Substitutions in a two-helix binder to an Rpn family protein

The target was a Lactobacillus protein annotated as an Rpn family recombination-promoting nuclease/putative transposase, possibly one domain of it. The site lay mainly along helices near its C terminus, with help from an N-terminal loop.

Target: MVKKIEPWFGFTEDKVFGMVMENKEFCKYLLEIIIPDLKIKKIDWLDKQVEINNLKRKNEAKEVRLDVLVTDHEGRVFNIEMQTTDQDDIGRRIRYYLSRLDLRYTLNKGKTYRNLKDAYIIFLCNFKPKKDDKFYESYHTYSDQDKSKQLQDGVTKIIINSQVSAKGQSEDLKALAKLMNNEPVKLNKHFDYAQRRIKEINEDPETREKIMLYETRMLEREQAAGKAGYEQGKEEGKIDVAKVILENQMDNGSTLEQATEFIRNLKIIPNEKLEKIVAMYK

Starting binder: SVKEQMKRLKKLFLKMVDIFAYKFYEIKNGGGDEEDRERLKKRLRRMLNRFQQTFESLKEKMKQ

Co-folded model of the target and the binder:
């Protein structure tokens, strides 16, 4: 397996990560290697036990889609997120995600705040690190007046970056970094499972279709445009899409004539406009 | 059937084209800069390659 291939759906793809993590034994293993001294007797999917109503203010508040959300036998809450792009917002994203977890973890009317369960927010990052980034960082809140005094808010925030050296880390964490980097891993049955599952996903065209459907729906949700001018804007933008398709086909070995015929058969733009585009590459 | 899957995949591809077309339009009309445009091109190329690989896999299945 090459270190990184563009058509391959690796462990760090949102849907792939979710599918691999559907195995409770693997999810439990992953949490125990990430969080020191953690012992989990049993995990359950929190969203399987949560009411349909996830947000009170859906029309006014930013919706959050969580990659993995589980609870354990003690009621502790764990959120694991996979990040492949650095948007320089992890701290603020953690803050927003935590507020949503607390709403779902919800302190029932009449319960004291002491009943709020511990929460762990874990970000698994696969992107270019900044100069001083460490492989593993955990964050807690401390007093400004006494840096040895931890605020006992029950929150632990963990950031792991697989593109930072894992030197000095456990063999399990080194293996996790390799898996995230699309590198072969030979360590134990858990990584054997994860790699087998990823291979199965990539070899099944029906599963690949489901992943591409998911990605397309995510792209739709990123759109901020109103409905006015949508059809006109879409038609204008198809010229740009056609140019990218043409260039991509040629970069993948097609002749200009083959790439042109490919686009013509898609019927996404009028033939007149296609010929104008093609003339730019002659 | 493989034939129906090919039809669904083509529909999904055309939907993806529409989505990216509008995103390119948004950037052109003040919703981003050249760096945003290059990122969008890279996203589209990634999706195109994944569709192509899946179409090729299905075509091979139809020969069997």

All structures and binding outcomes here came from computational prediction, and none was measured. Each mutant was made from the best design so far, called the template, and compared with it. Substitutions always refer to the binder.

The first mutant was R46→Y, in helix 2. The arginine had rested against target E6 and formed a salt bridge with E13. The score was about unchanged, and the template stayed. Tyrosine hydrogen-bonded to E13, suggesting that a neutral donor could stand in for the charge.

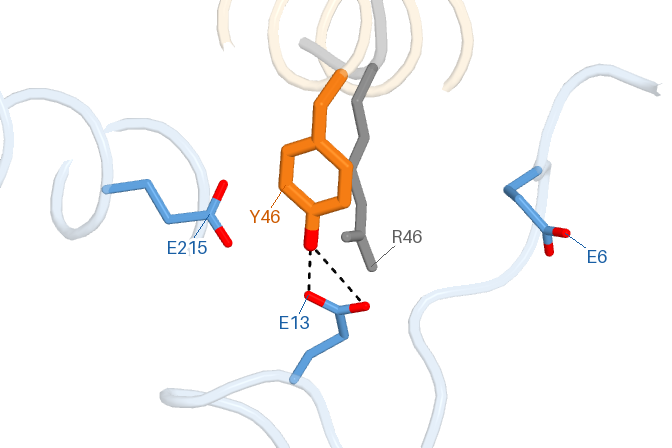
R46→Y near target E6, E13 and E215, with the old side chain gray, the new one orange and target residues blue. Here and below, any dashes link polar atoms that lie close in one sampled model; the text goes by what most predictions agree on, which may be fewer bonds.

V17→L/Y22→I altered helix 1, where V17 had touched target V241 and I268, and Y22 had lain against Y230 and G233. The pair was computed to be favorable and became the template. Leucine contacted target V241 and I245, while isoleucine met Y230 and K234. The longer leucine may have filled its hydrophobic patch better, though neither substitution was tested alone.

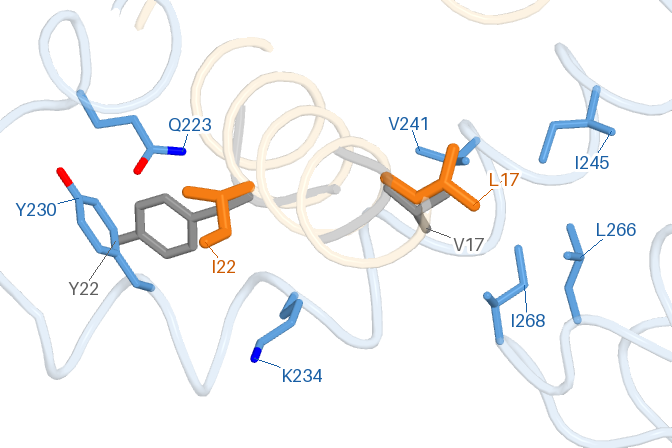
V17→L/Y22→I among target Y230, K234, V241, I245 and I268.

In L14→V/R45→H, the leucine had only grazed target L266 and I268, whereas the arginine had touched I5 and N248 and paired with D251. This mutant was far inferior by the score and was dropped. Valine made no steady contact, and histidine kept only target N248. Losing the salt bridge was a plausible cause, since histidine is shorter and mostly uncharged.

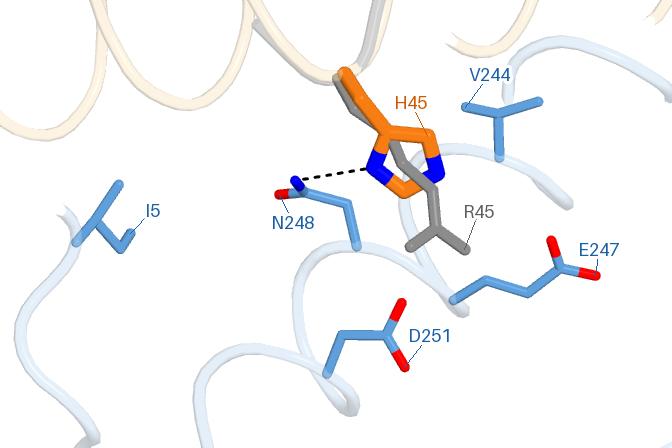
R45→H near target I5, N248 and D251.

R45→N/N49→W replaced the same arginine along with N49, which had touched target P7 and hydrogen-bonded to N248, N252 and the I5 backbone. The computed effect was strongly unfavorable, so the template stood. The new asparagine bonded to target N248 but not D251, and tryptophan lay against P7 and W8 without the old hydrogen bonds. This again pointed to R45, although the tryptophan could have shared the blame.

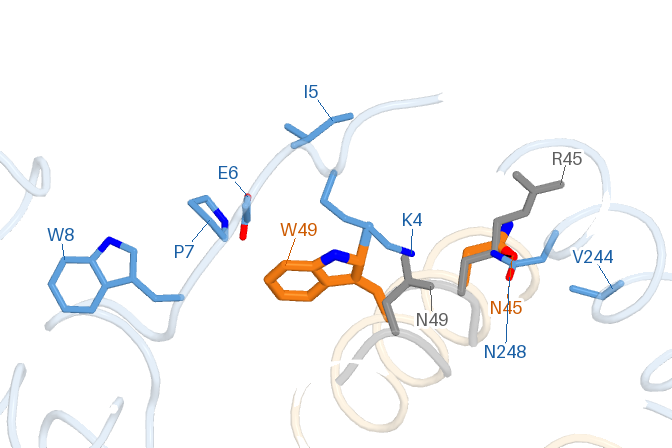
R45→N/N49→W near target P7, W8 and N248.

R37→Y/S57→M changed opposite ends of helix 2. R37 had formed a salt bridge with target D240, and S57 had hardly reached P205. The mutant proved superior by the score and was carried forward. Tyrosine both leaned on and hydrogen-bonded to target D240, while methionine spread across E203, D204, P205 and R208. Added buried surface at either end could have explained the gain.

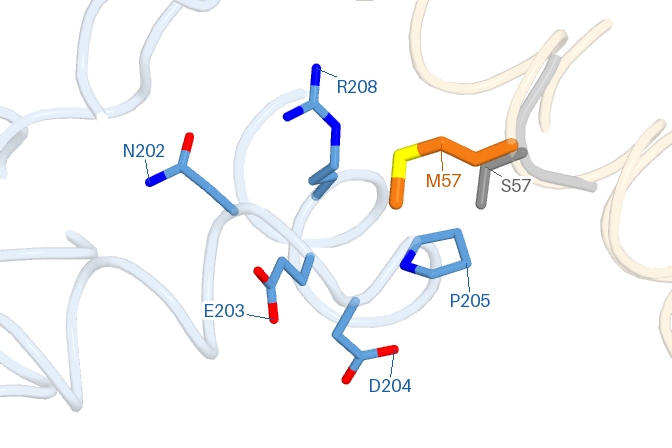
S57→M beside target E203, D204, P205 and R208.

Next came F24→Q/R50→I. F24 had covered target D240 and V241, and R50 had touched F9, bonded to the W8 backbone and formed salt bridges with E13 and E215. The combination was computed to be unfavorable and was discarded. Glutamine stayed against target D240 and bonded to the V241 backbone, while isoleucine touched P7, F9 and M212. These contacts probably could not replace an aromatic face and a charged network.

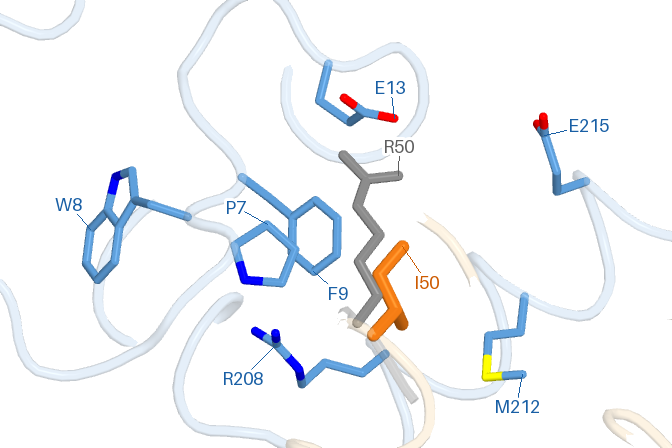
R50→I among target P7, F9, E13, M212 and E215.

F20→Y/N49→Y replaced a ring lying on target L219 and an asparagine bonded to N248 and N252. The score showed little difference, leaving the template in place. Both tyrosines kept those partners. Position 49 thus seemed able to hold a larger residue that preserved its hydrogen bonds.

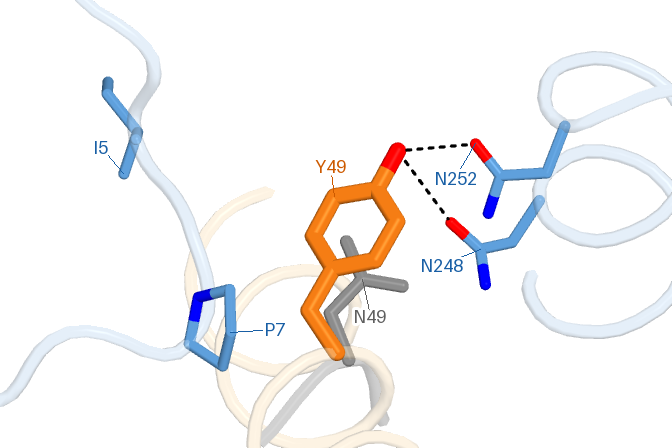
N49→Y near target N248 and N252.

L17→E/K23→E put acids into helix 1. L17 had nestled among target V241, I245 and I268, while K23 had touched L219, bonded to its backbone and paired with E222. The mutant was inferior by the score and was set aside. Binder E17 retained only target V241, and binder E23 bonded to Q223 instead. A charge in a hydrophobic patch and a charge reversal near target E222 were both likely costs.

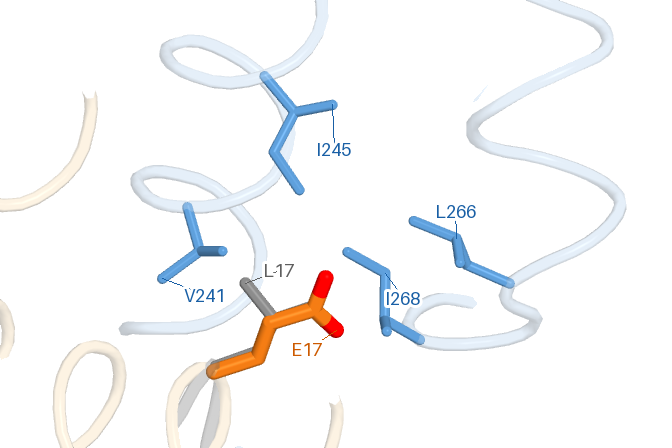
L17→E among target V241, I245, L266 and I268.

F20→A/F51→A removed rings that had rested on target L219 and M212, respectively. This was computed to be unfavorable, and the template was retained. A20 only brushed target L219 and V241, though A51 still touched M212. The small side chains presumably left the hydrophobic interface less well filled.

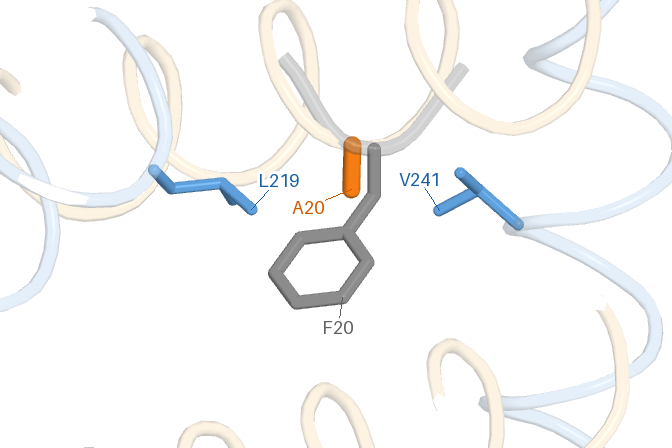
F20→A near target L219 and V241.

Q53→A shortened a helix 2 residue that had touched target P7 and R208 and hydrogen-bonded to the latter. The computed effect was roughly neutral, and the substitution was not adopted. Alanine kept only target P7, implying that the hydrogen bond contributed little.

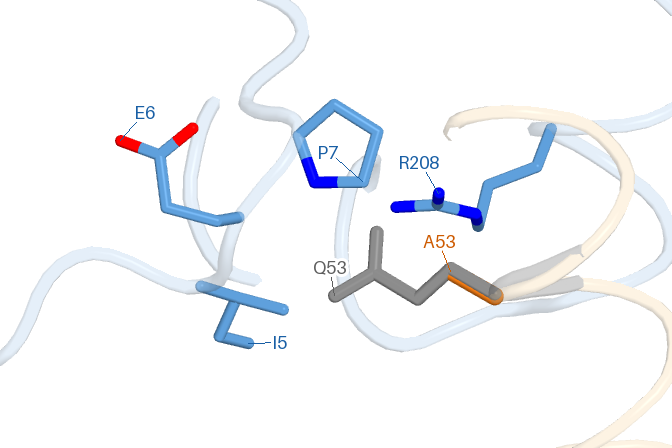
Q53→A near target P7 and R208.

I19→F enlarged a helix 1 residue lying against target L219 and E220. By the score this mutant was superior, and it became the template. Phenylalanine kept both neighbors and added target T216 and Q223. Its broad ring probably covered more of the target helix, a gain that came despite the loss of salt bridges from binder K15 and R46.

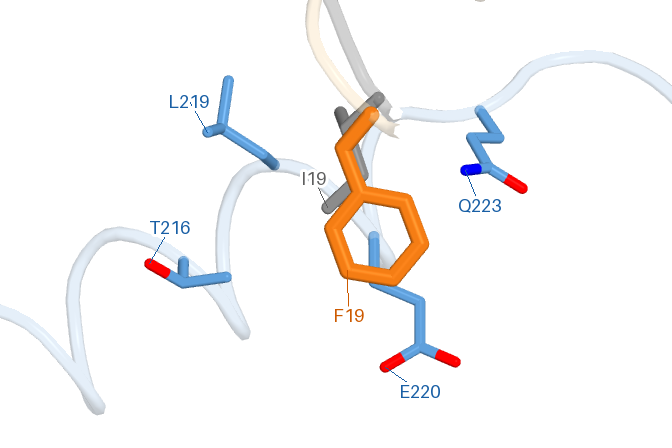
I19→F against target T216, L219, E220 and Q223.

In L12→F/L58→M, L12 had sat against target M212, L213 and T216, and L58 against P205. The pair was computed to be unfavorable and was not kept. Both new residues touched the same partners as before, so their contacts did not explain the result. Binder Q5 lost its hold on target P205, perhaps reflecting a small shift in fit.

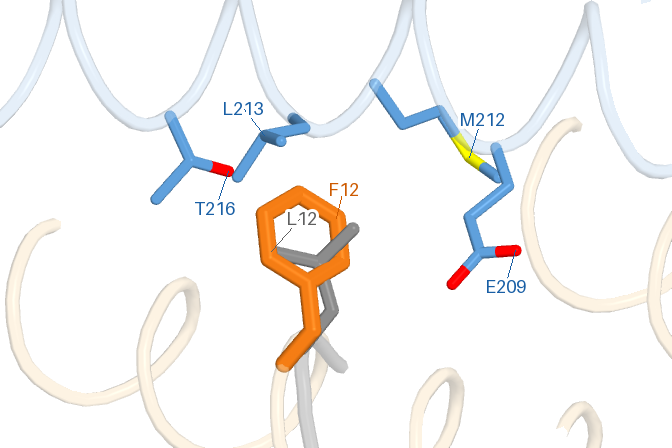
L12→F near target M212, L213 and T216.

R43→Y/Q53→I replaced an arginine that had touched target L219 and paired with E222, together with the glutamine bonded to R208. The mutant came out inferior by the score, and the template remained. Tyrosine kept target L219 and hydrogen-bonded to E215, while isoleucine touched P7 and R208. Since alanine had been tolerated at position 53, the lost E222 salt bridge was the likelier cause, though a poor isoleucine fit remained possible.

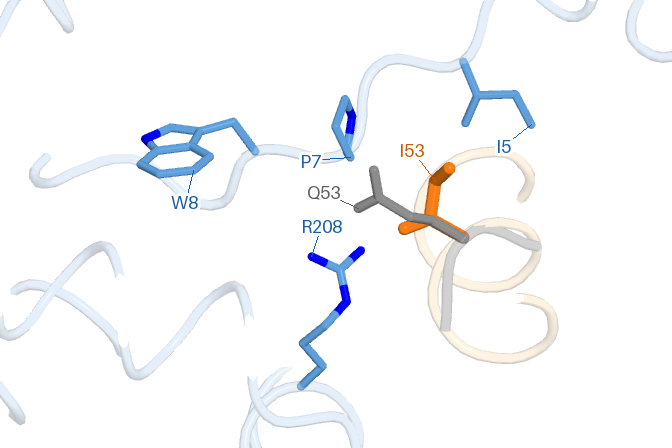
Q53→I near target P7 and R208.

Q5→R/K41→E involved both helices. Q5 had touched target P205 and E206 and bonded to E209 and the P205 backbone, while K41 had lain on V244. The outcome was computed to be unfavorable, and the mutant was dropped. Arginine scarcely reached target E206 and E209, and glutamate kept V244 but sat close to E247. Lost hydrogen bonds and repulsion between acids may both have counted.

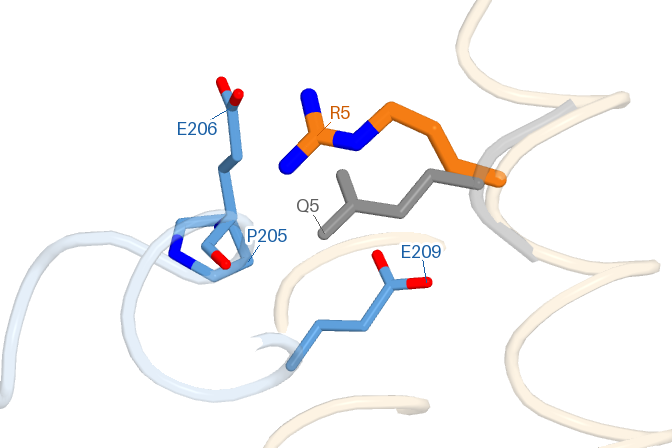
Q5→R near target P205, E206 and E209.

The best design overall carried V17→L/I19→F/Y22→I/R37→Y/S57→M. It was far superior to the starting binder by the score, and its interface was predicted with confidence.

Final binder: SVKEQMKRLKKLFLKMLDFFAIKFYEIKNGGGDEEDYERLKKRLRRMLNRFQQTFEMLKEKMKQ

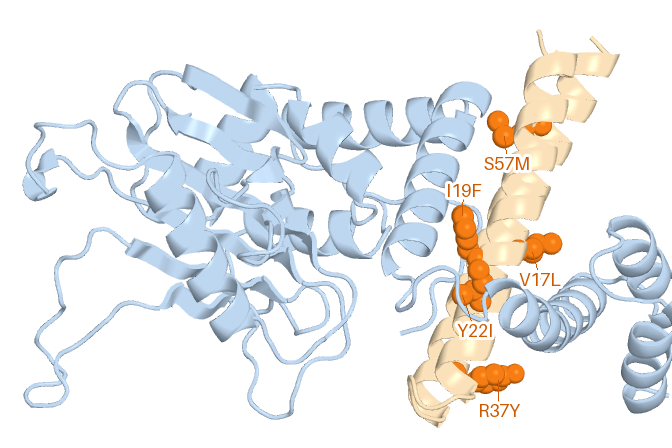
The final complex, with the target pale blue, the binder pale orange and side chains that differ from the start as orange spheres.

For this target, the predictions favored a well-filled hydrophobic interface bordered by matched polar groups. Binder position 17 suited leucine against target V241, I245 and I268, and position 19 suited phenylalanine across T216, L219, E220 and Q223. The best design also kept leucine at 12 and aromatic rings at 20, 24 and 51, and gained I22, Y37 and M57. Only the benefit of F19 was isolated, since the other adopted substitutions came in pairs.

Around that core, the predictions favored positive side chains facing target acids: binder R45 at D251, R50 at E13, and K23 and R43 at E222. They also favored hydrogen-bonding residues at binder positions 5 and 49, while 46 tolerated tyrosine and 53 alanine. The changes to avoid, judging from paired substitutions, were replacing R45, stripping away core rings, and placing acids in the hydrophobic patch or beside the target's own acids.